The target is the very-short-patch-repair endonuclease from Micrococcaceae.

Target sequence: MVIHALRCLPELEALVMVQSAVSQALLSTEFLRSKLPGNRNGKVRETLLLVLPRADSLLEVLAHTHFTRAGLRVRMHVDVPGVGEVDCLVNECLIVELDGGTHLEGKQVKKDQYRNNAGMRGGLLTLRYYYVDVVHHPERMVAEVLTVLLNREVGRYAPARYAPGWVPPS

Starting nanobody, numbered sequentially along the chain: QVKLEESGGGLVQAGGSLRLSCAASGRPFSRAAFGWFRQTPGKERELVAAITGSLGATHYADSVKGRFTISRDNAKSTVYLQMNSLKPEDTAVYYCAALDLQERSFYWGPGTQVTVSS

Here is the predicted structure of the unmutated complex.
């Protein structure tokens, strides 16, 4: 059952099963947490923190998991003033959009974009990733996001902006 | 706090090799993402290579791809940049940088000089 999967399967496989059950309203994260008290279940409760009850797709859960495991700060389904709701906001300064649909090439790559998926929304850098990126090449996706964040810190991209209301750490 | 200290720089002939090290202290090393940057006088710092924490994914600038290798040793809290087939154009100060989500901050080392003679 789901509790057994949380204890016995690799974290990502367990996450897929639990996320599916929560997304289908078969279980809640509160119910699952209530069945996992004590120090012995600490690792399993950490897996539950990766479950996104409001996720529109497994793609969002996987991308969130990959970014979080990489040490990146990520918020999901963020309403950015002047932009609207974005799928992911990474380090309060980079919008990441996820698209599970068919990809039709032909749109052009601008010289000043990182690749076909790059752009700007409301003054924030924006990257778009598709099913194949998240599912089959997650390490490439994470490395590209990391590269953008590192280059931003040295002023490569102007203007350097954070999401409205962001306060840097002391 | 995270403290970064580079070592392994120096003078080398073109075609030679150097291995840079970046020792990290103060915070859990395994969750941080790292980058190597380089800077020549009068130019902005350039990202050379980057490595993630958990996935071990790497990225390289086109100018160094196939010649440089970034790696990490979590037991020693150290990040490495193996630089092979060095060219005079690789002459720069090399900086280690860390992105630490838990501190919500970005850290630099003081840098190490690499000089490649023709």

All structures and binding effects described here are computed, not measured.

Step 1 applies A57H + T58W + L99N to the starting design, and the variant underperforms badly in silico. In CDR2, A57 has no stable contact and T58 only grazes target A143, while L99 in CDR3 rests on target L149. The variant cannot be placed reliably on the target. Losing a nonpolar contact may contribute, but the edits cannot be judged separately.

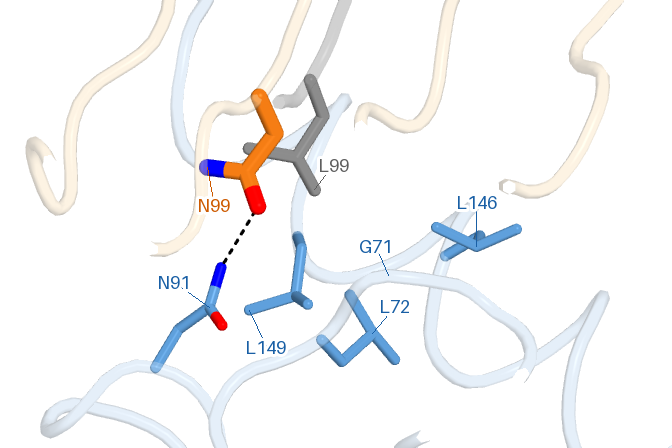
L99N near target L146 and L149, with the old side chain gray, the new one orange and target residues blue. Throughout, dashed lines are the polar contacts of just the one model drawn; the description keeps to bonds found in a majority of the models.

Step 2 tries R104F in CDR3, which is predicted to weaken binding. R104 lies near target R73, so removing its positive charge might seem helpful. Yet the phenylalanine variant has no dependable pose, and the contacts do not explain why.

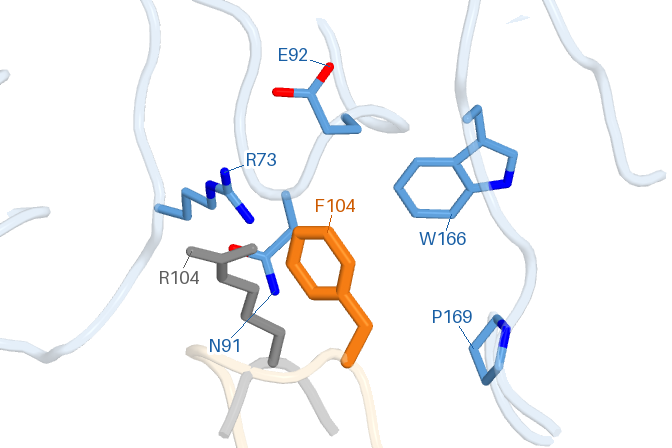
R104F with target R73, N91 and E92.

With A33I in step 3, the modelled interface improves greatly. The CDR1 alanine only brushes target L146, whereas isoleucine nestles against target L72, L146, L149 and L150. The larger nonpolar side chain probably covers a hydrophobic patch that alanine leaves underfilled. This design becomes the incumbent, the best so far and the basis for further edits.

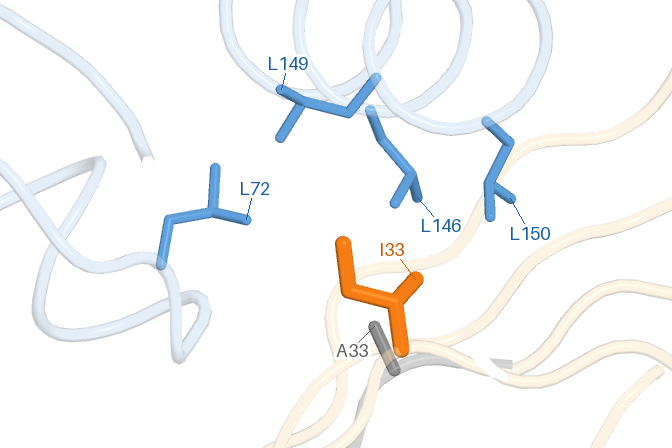
A33I among target L72, L146, L149 and L150, with the old binder overlaid on the new pose.

Step 4, L101F, is expected to hurt considerably. The CDR3 leucine lies against target L72 and R73; phenylalanine keeps L72 and reaches target N91 and L149 instead of R73. The pose shifts. Despite new contacts elsewhere, binder I33 loses target L149 and L150, and binder T52 loses its hydrogen bond to the backbone of target A70. The ring may be too bulky for the original arrangement.

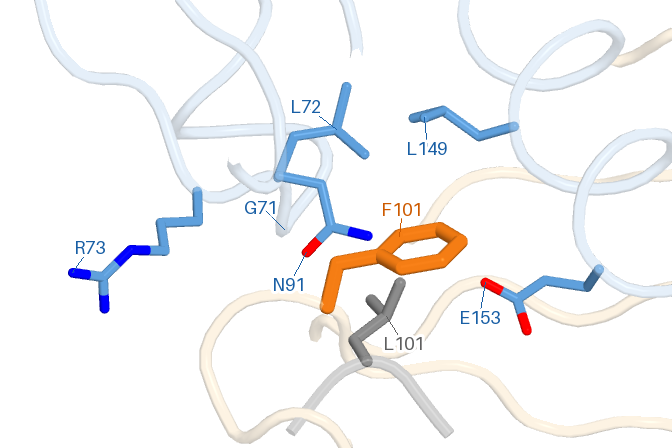
L101F with target L72, R73, N91 and L149.

Step 5 makes T52R, and the modelled interface deteriorates sharply. This CDR2 threonine both hydrogen-bonds to the backbone of target A70 and leans on target L146. Arginine yields no trustworthy pose, plausibly because a long, charged side chain cannot fit such close, partly nonpolar surroundings.

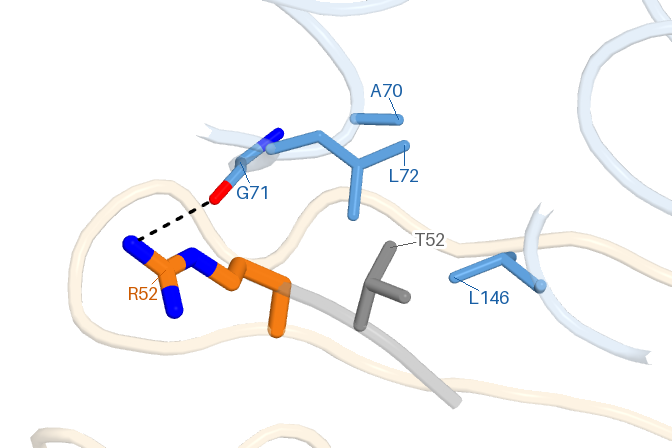
T52R beside target A70 and L146.

F106L, in step 6, falls far below the incumbent in silico. The CDR3 phenylalanine lies against target E153 and V154, and with leucine no convincing complex emerges. Hydrophobicity alone seems insufficient here; the broad, flat ring may matter.

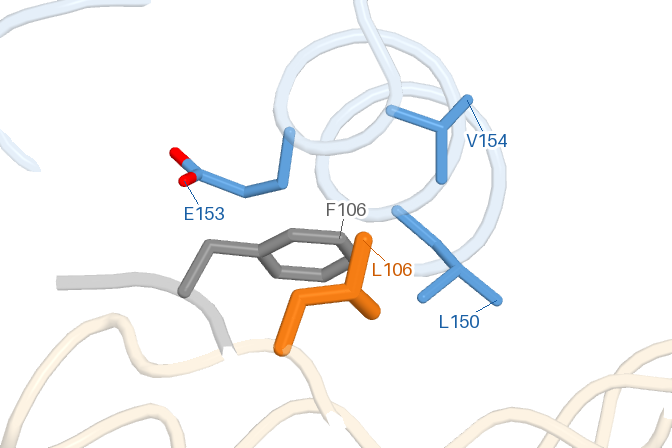
F106L with target L150, E153 and V154.

In step 7, A57D is predicted to weaken binding. The binder's alanine skims target A70, V142 and L146, while aspartate presses against V142. Closer contact need not be favorable: a carboxylate beside a nonpolar side chain probably loses water without gaining a partner.

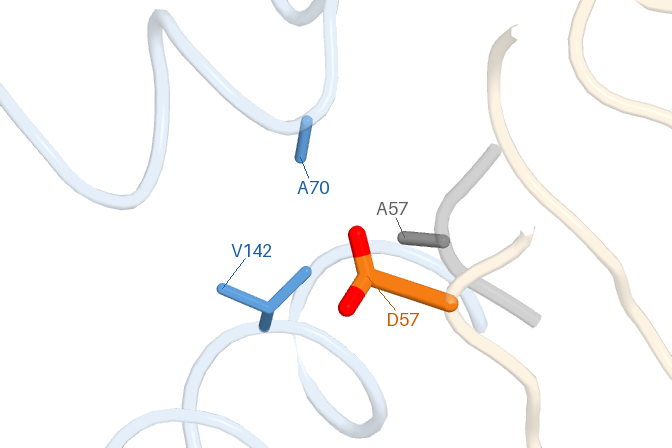
A57D near target A70 and V142.

Step 8 combines L55F + Q102K + R104W and underperforms by a wide margin in silico. In the incumbent, CDR2 residue L55 lightly touches target R69, and CDR3 residue Q102 grazes target R73 and P169. Binder R104, still near R73, lies against target N91, Y162 and W166. The variant has no reliable pose. An aromatic at 104 again accompanies a loss, but the other edits could be responsible.

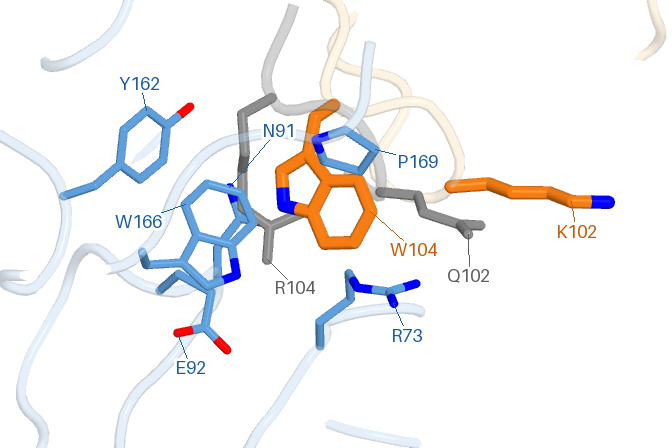
R104W and Q102K with target R73, N91, Y162, W166 and P169.

The modelled interface deteriorates markedly with L99K in step 9. The binder's leucine contacts target L149 and E153. Lysine forms a salt bridge to E153 but gives up L149, and binder H59 gains contact with target T147. An exposed ion pair apparently does not repay the lost hydrophobic packing.

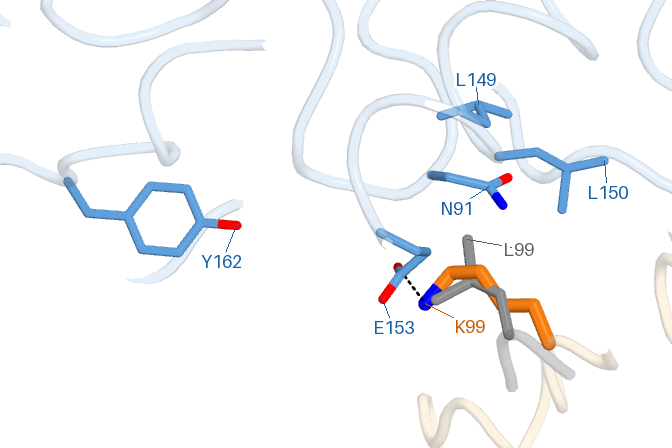
L99K with target L149, L150 and E153.

Step 10 introduces F106R, which is expected to hurt substantially. Arginine replaces the ring's packing against target E153 and V154 with a salt bridge to E153. Binder T52 and H59 gain contacts, but binder I33 loses target L149 and L150, and binder E44 loses its salt bridge to target R156. As at position 99, pairing with E153 seems a poor trade for nonpolar contact.

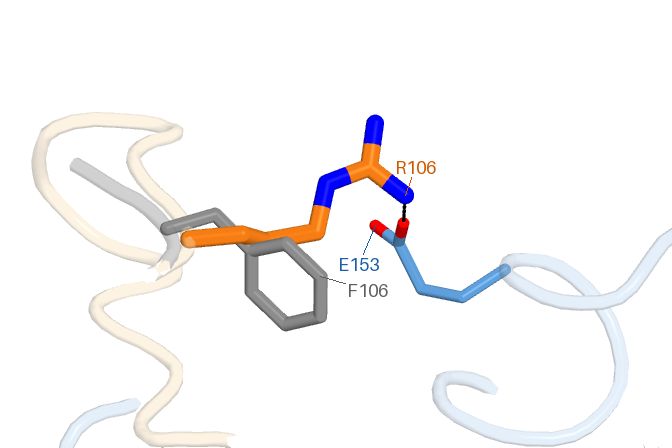
F106R beside target E153, with the old binder overlaid on the new pose.

G35R, the edit in step 11, is predicted to weaken binding greatly. The CDR1 glycine just reaches target L150, and the arginine variant cannot be positioned with confidence. A light contact does not imply spare room: there is probably no space here for a large, charged side chain.

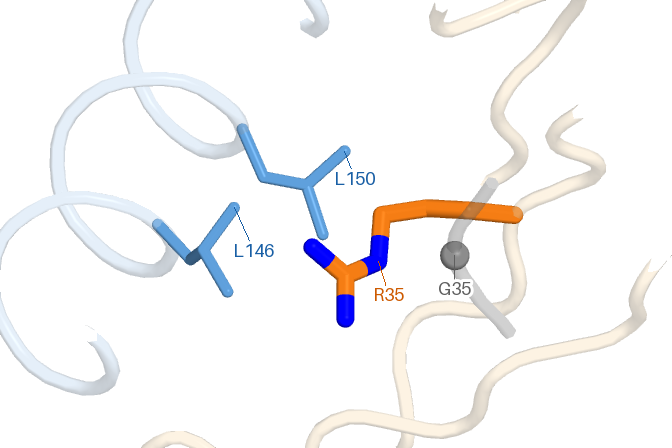
G35R near target L146 and L150.

Step 12 tests I33P, which outperforms the incumbent in silico. Proline contacts target G71 and L146, giving up isoleucine's reach to L72, L149 and L150. Meanwhile, binder T52 trades its hydrogen bond for packing against target A70 and V142, and binder G53 gains a backbone-to-backbone hydrogen bond with A70. Binder L99 loses target E153, and binder R104 loses target Y162. Proline may still supply more nonpolar surface than alanine while letting CDR2 settle more favorably. P33 is carried forward.

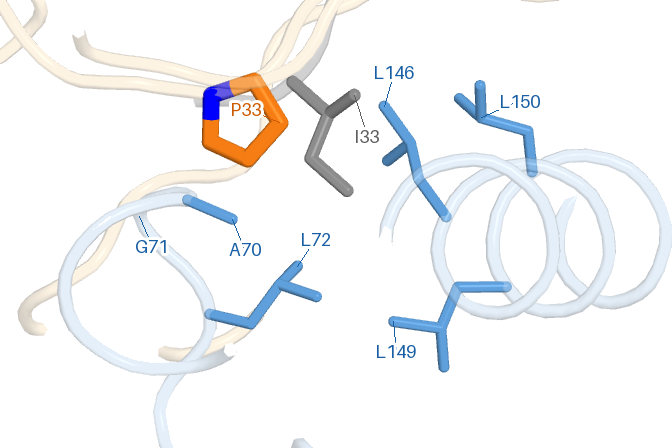
I33P with target G71, L72, L146, L149 and L150.

In step 13, G53A + S54G + R104N is predicted to strengthen binding. Binder A53 keeps the backbone hydrogen bond to target A70 and adds packing against it. Binder S54 hydrogen-bonds to the backbone of target R69, and G54 does so through its own backbone. Binder N104 simply rests on target N91, dropping arginine's backbone hydrogen bond to N91, its packing against target R73, E92 and W166, and the like charge near R73. This step alone cannot apportion the gain, and all three edits enter the incumbent.

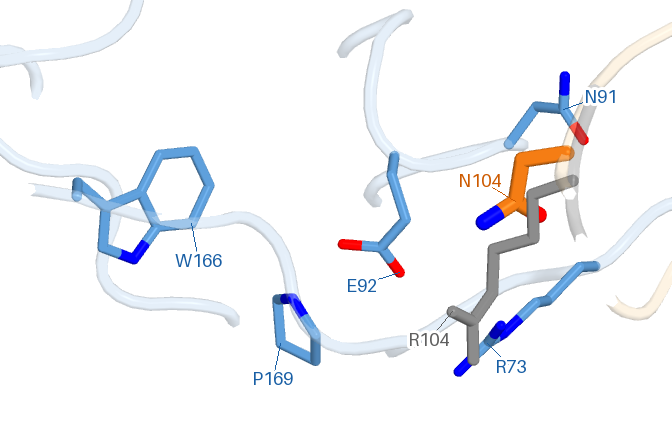
R104N with target R73, N91, E92 and W166.

Step 14 is the reversion N104R, and the modelled interface is essentially unchanged in quality. Arginine exchanges asparagine's contact with target N91 for one with target R73, bringing the like charges together again. That proximity apparently costs little overall, so the previous gain probably comes from G53A, S54G or both. The incumbent keeps N104.

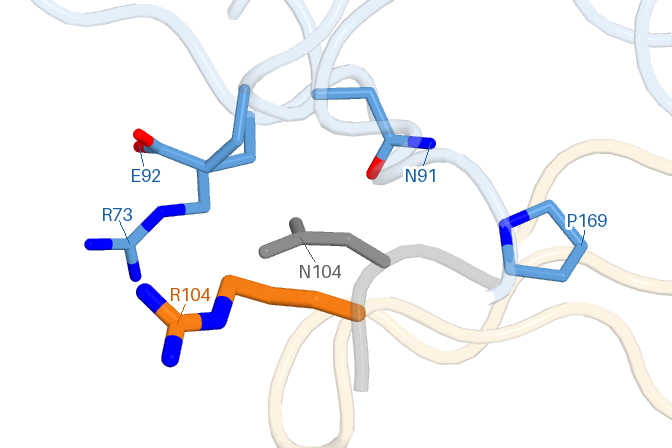
N104R with target R73 and N91.

L101V, in step 15, performs on a par with the incumbent in silico. Leucine and valine both contact target G71, L72 and R73. This site seems to accept a smaller aliphatic side chain much more readily than a bulky ring. L101 stays.

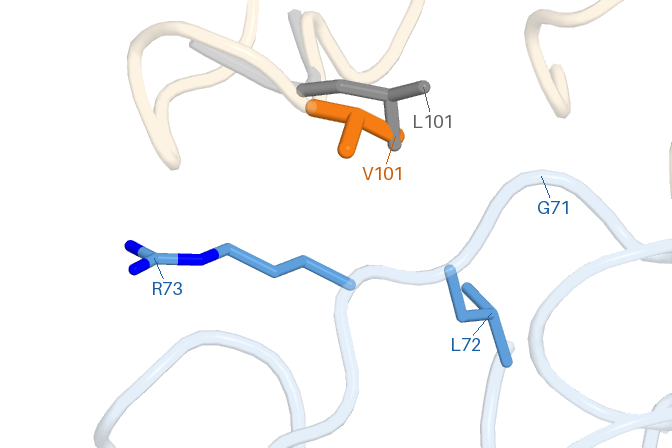
L101V against target G71, L72 and R73.

Step 16 applies P33A + S105R + F106T, a combination expected to hurt. Binder A33 keeps target L146 but loses G71, and CDR3 position 105 makes no lasting contact as either serine or arginine. Binder T106 touches and hydrogen-bonds to target E153, but lacks phenylalanine's contacts with target L149 and L150. Lost packing at 33 and 106 would fit earlier steps, although no edit is isolated.

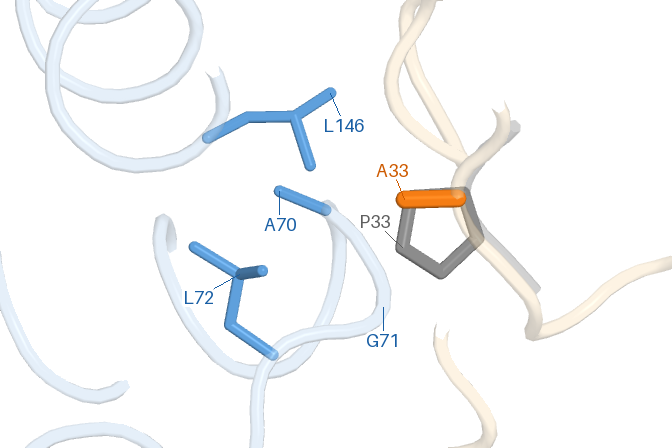
P33A with target G71 and L146.

The best design is therefore the one from step 13. It carries A33P + G53A + S54G + R104N, has a confidently modelled interface and far outperforms the starting design in silico.

Final sequence: QVKLEESGGGLVQAGGSLRLSCAASGRPFSRAPFGWFRQTPGKERELVAAITAGLGATHYADSVKGRFTISRDNAKSTVYLQMNSLKPEDTAVYYCAALDLQENSFYWGPGTQVTVSS

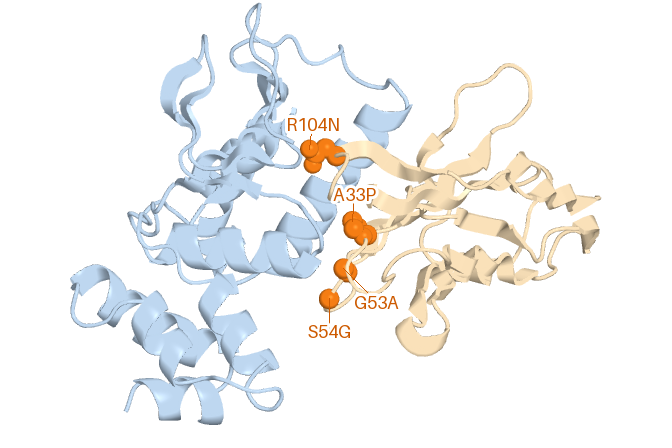
The final complex, with the target pale blue, the binder pale orange and side chains that differ from the start as orange spheres.

The predictions favor a binder that covers the target's nonpolar helical face around L146, L149, L150 and V154. Binder framework residues F37, L47 and W108 and CDR2 residue A50 supply much of this cover, though none was varied. Binder position 33 does best with proline, followed by isoleucine, and 106 favors phenylalanine. Leucine is preferred at 99, and leucine or valine suits 101, against target G71 to R73. In CDR2, the predictions favor compact residues: T52 for packing, and A53 with G54 for backbone hydrogen bonds to target A70 and R69. Binder position 104 accepts either asparagine or arginine.

The predictions disfavor arginine at binder positions 35 and 52, aspartate at 57, phenylalanine at 101 or 104, and leucine at 106. They also disfavor giving up nonpolar contact at 99 or 106 for a salt bridge to target E153.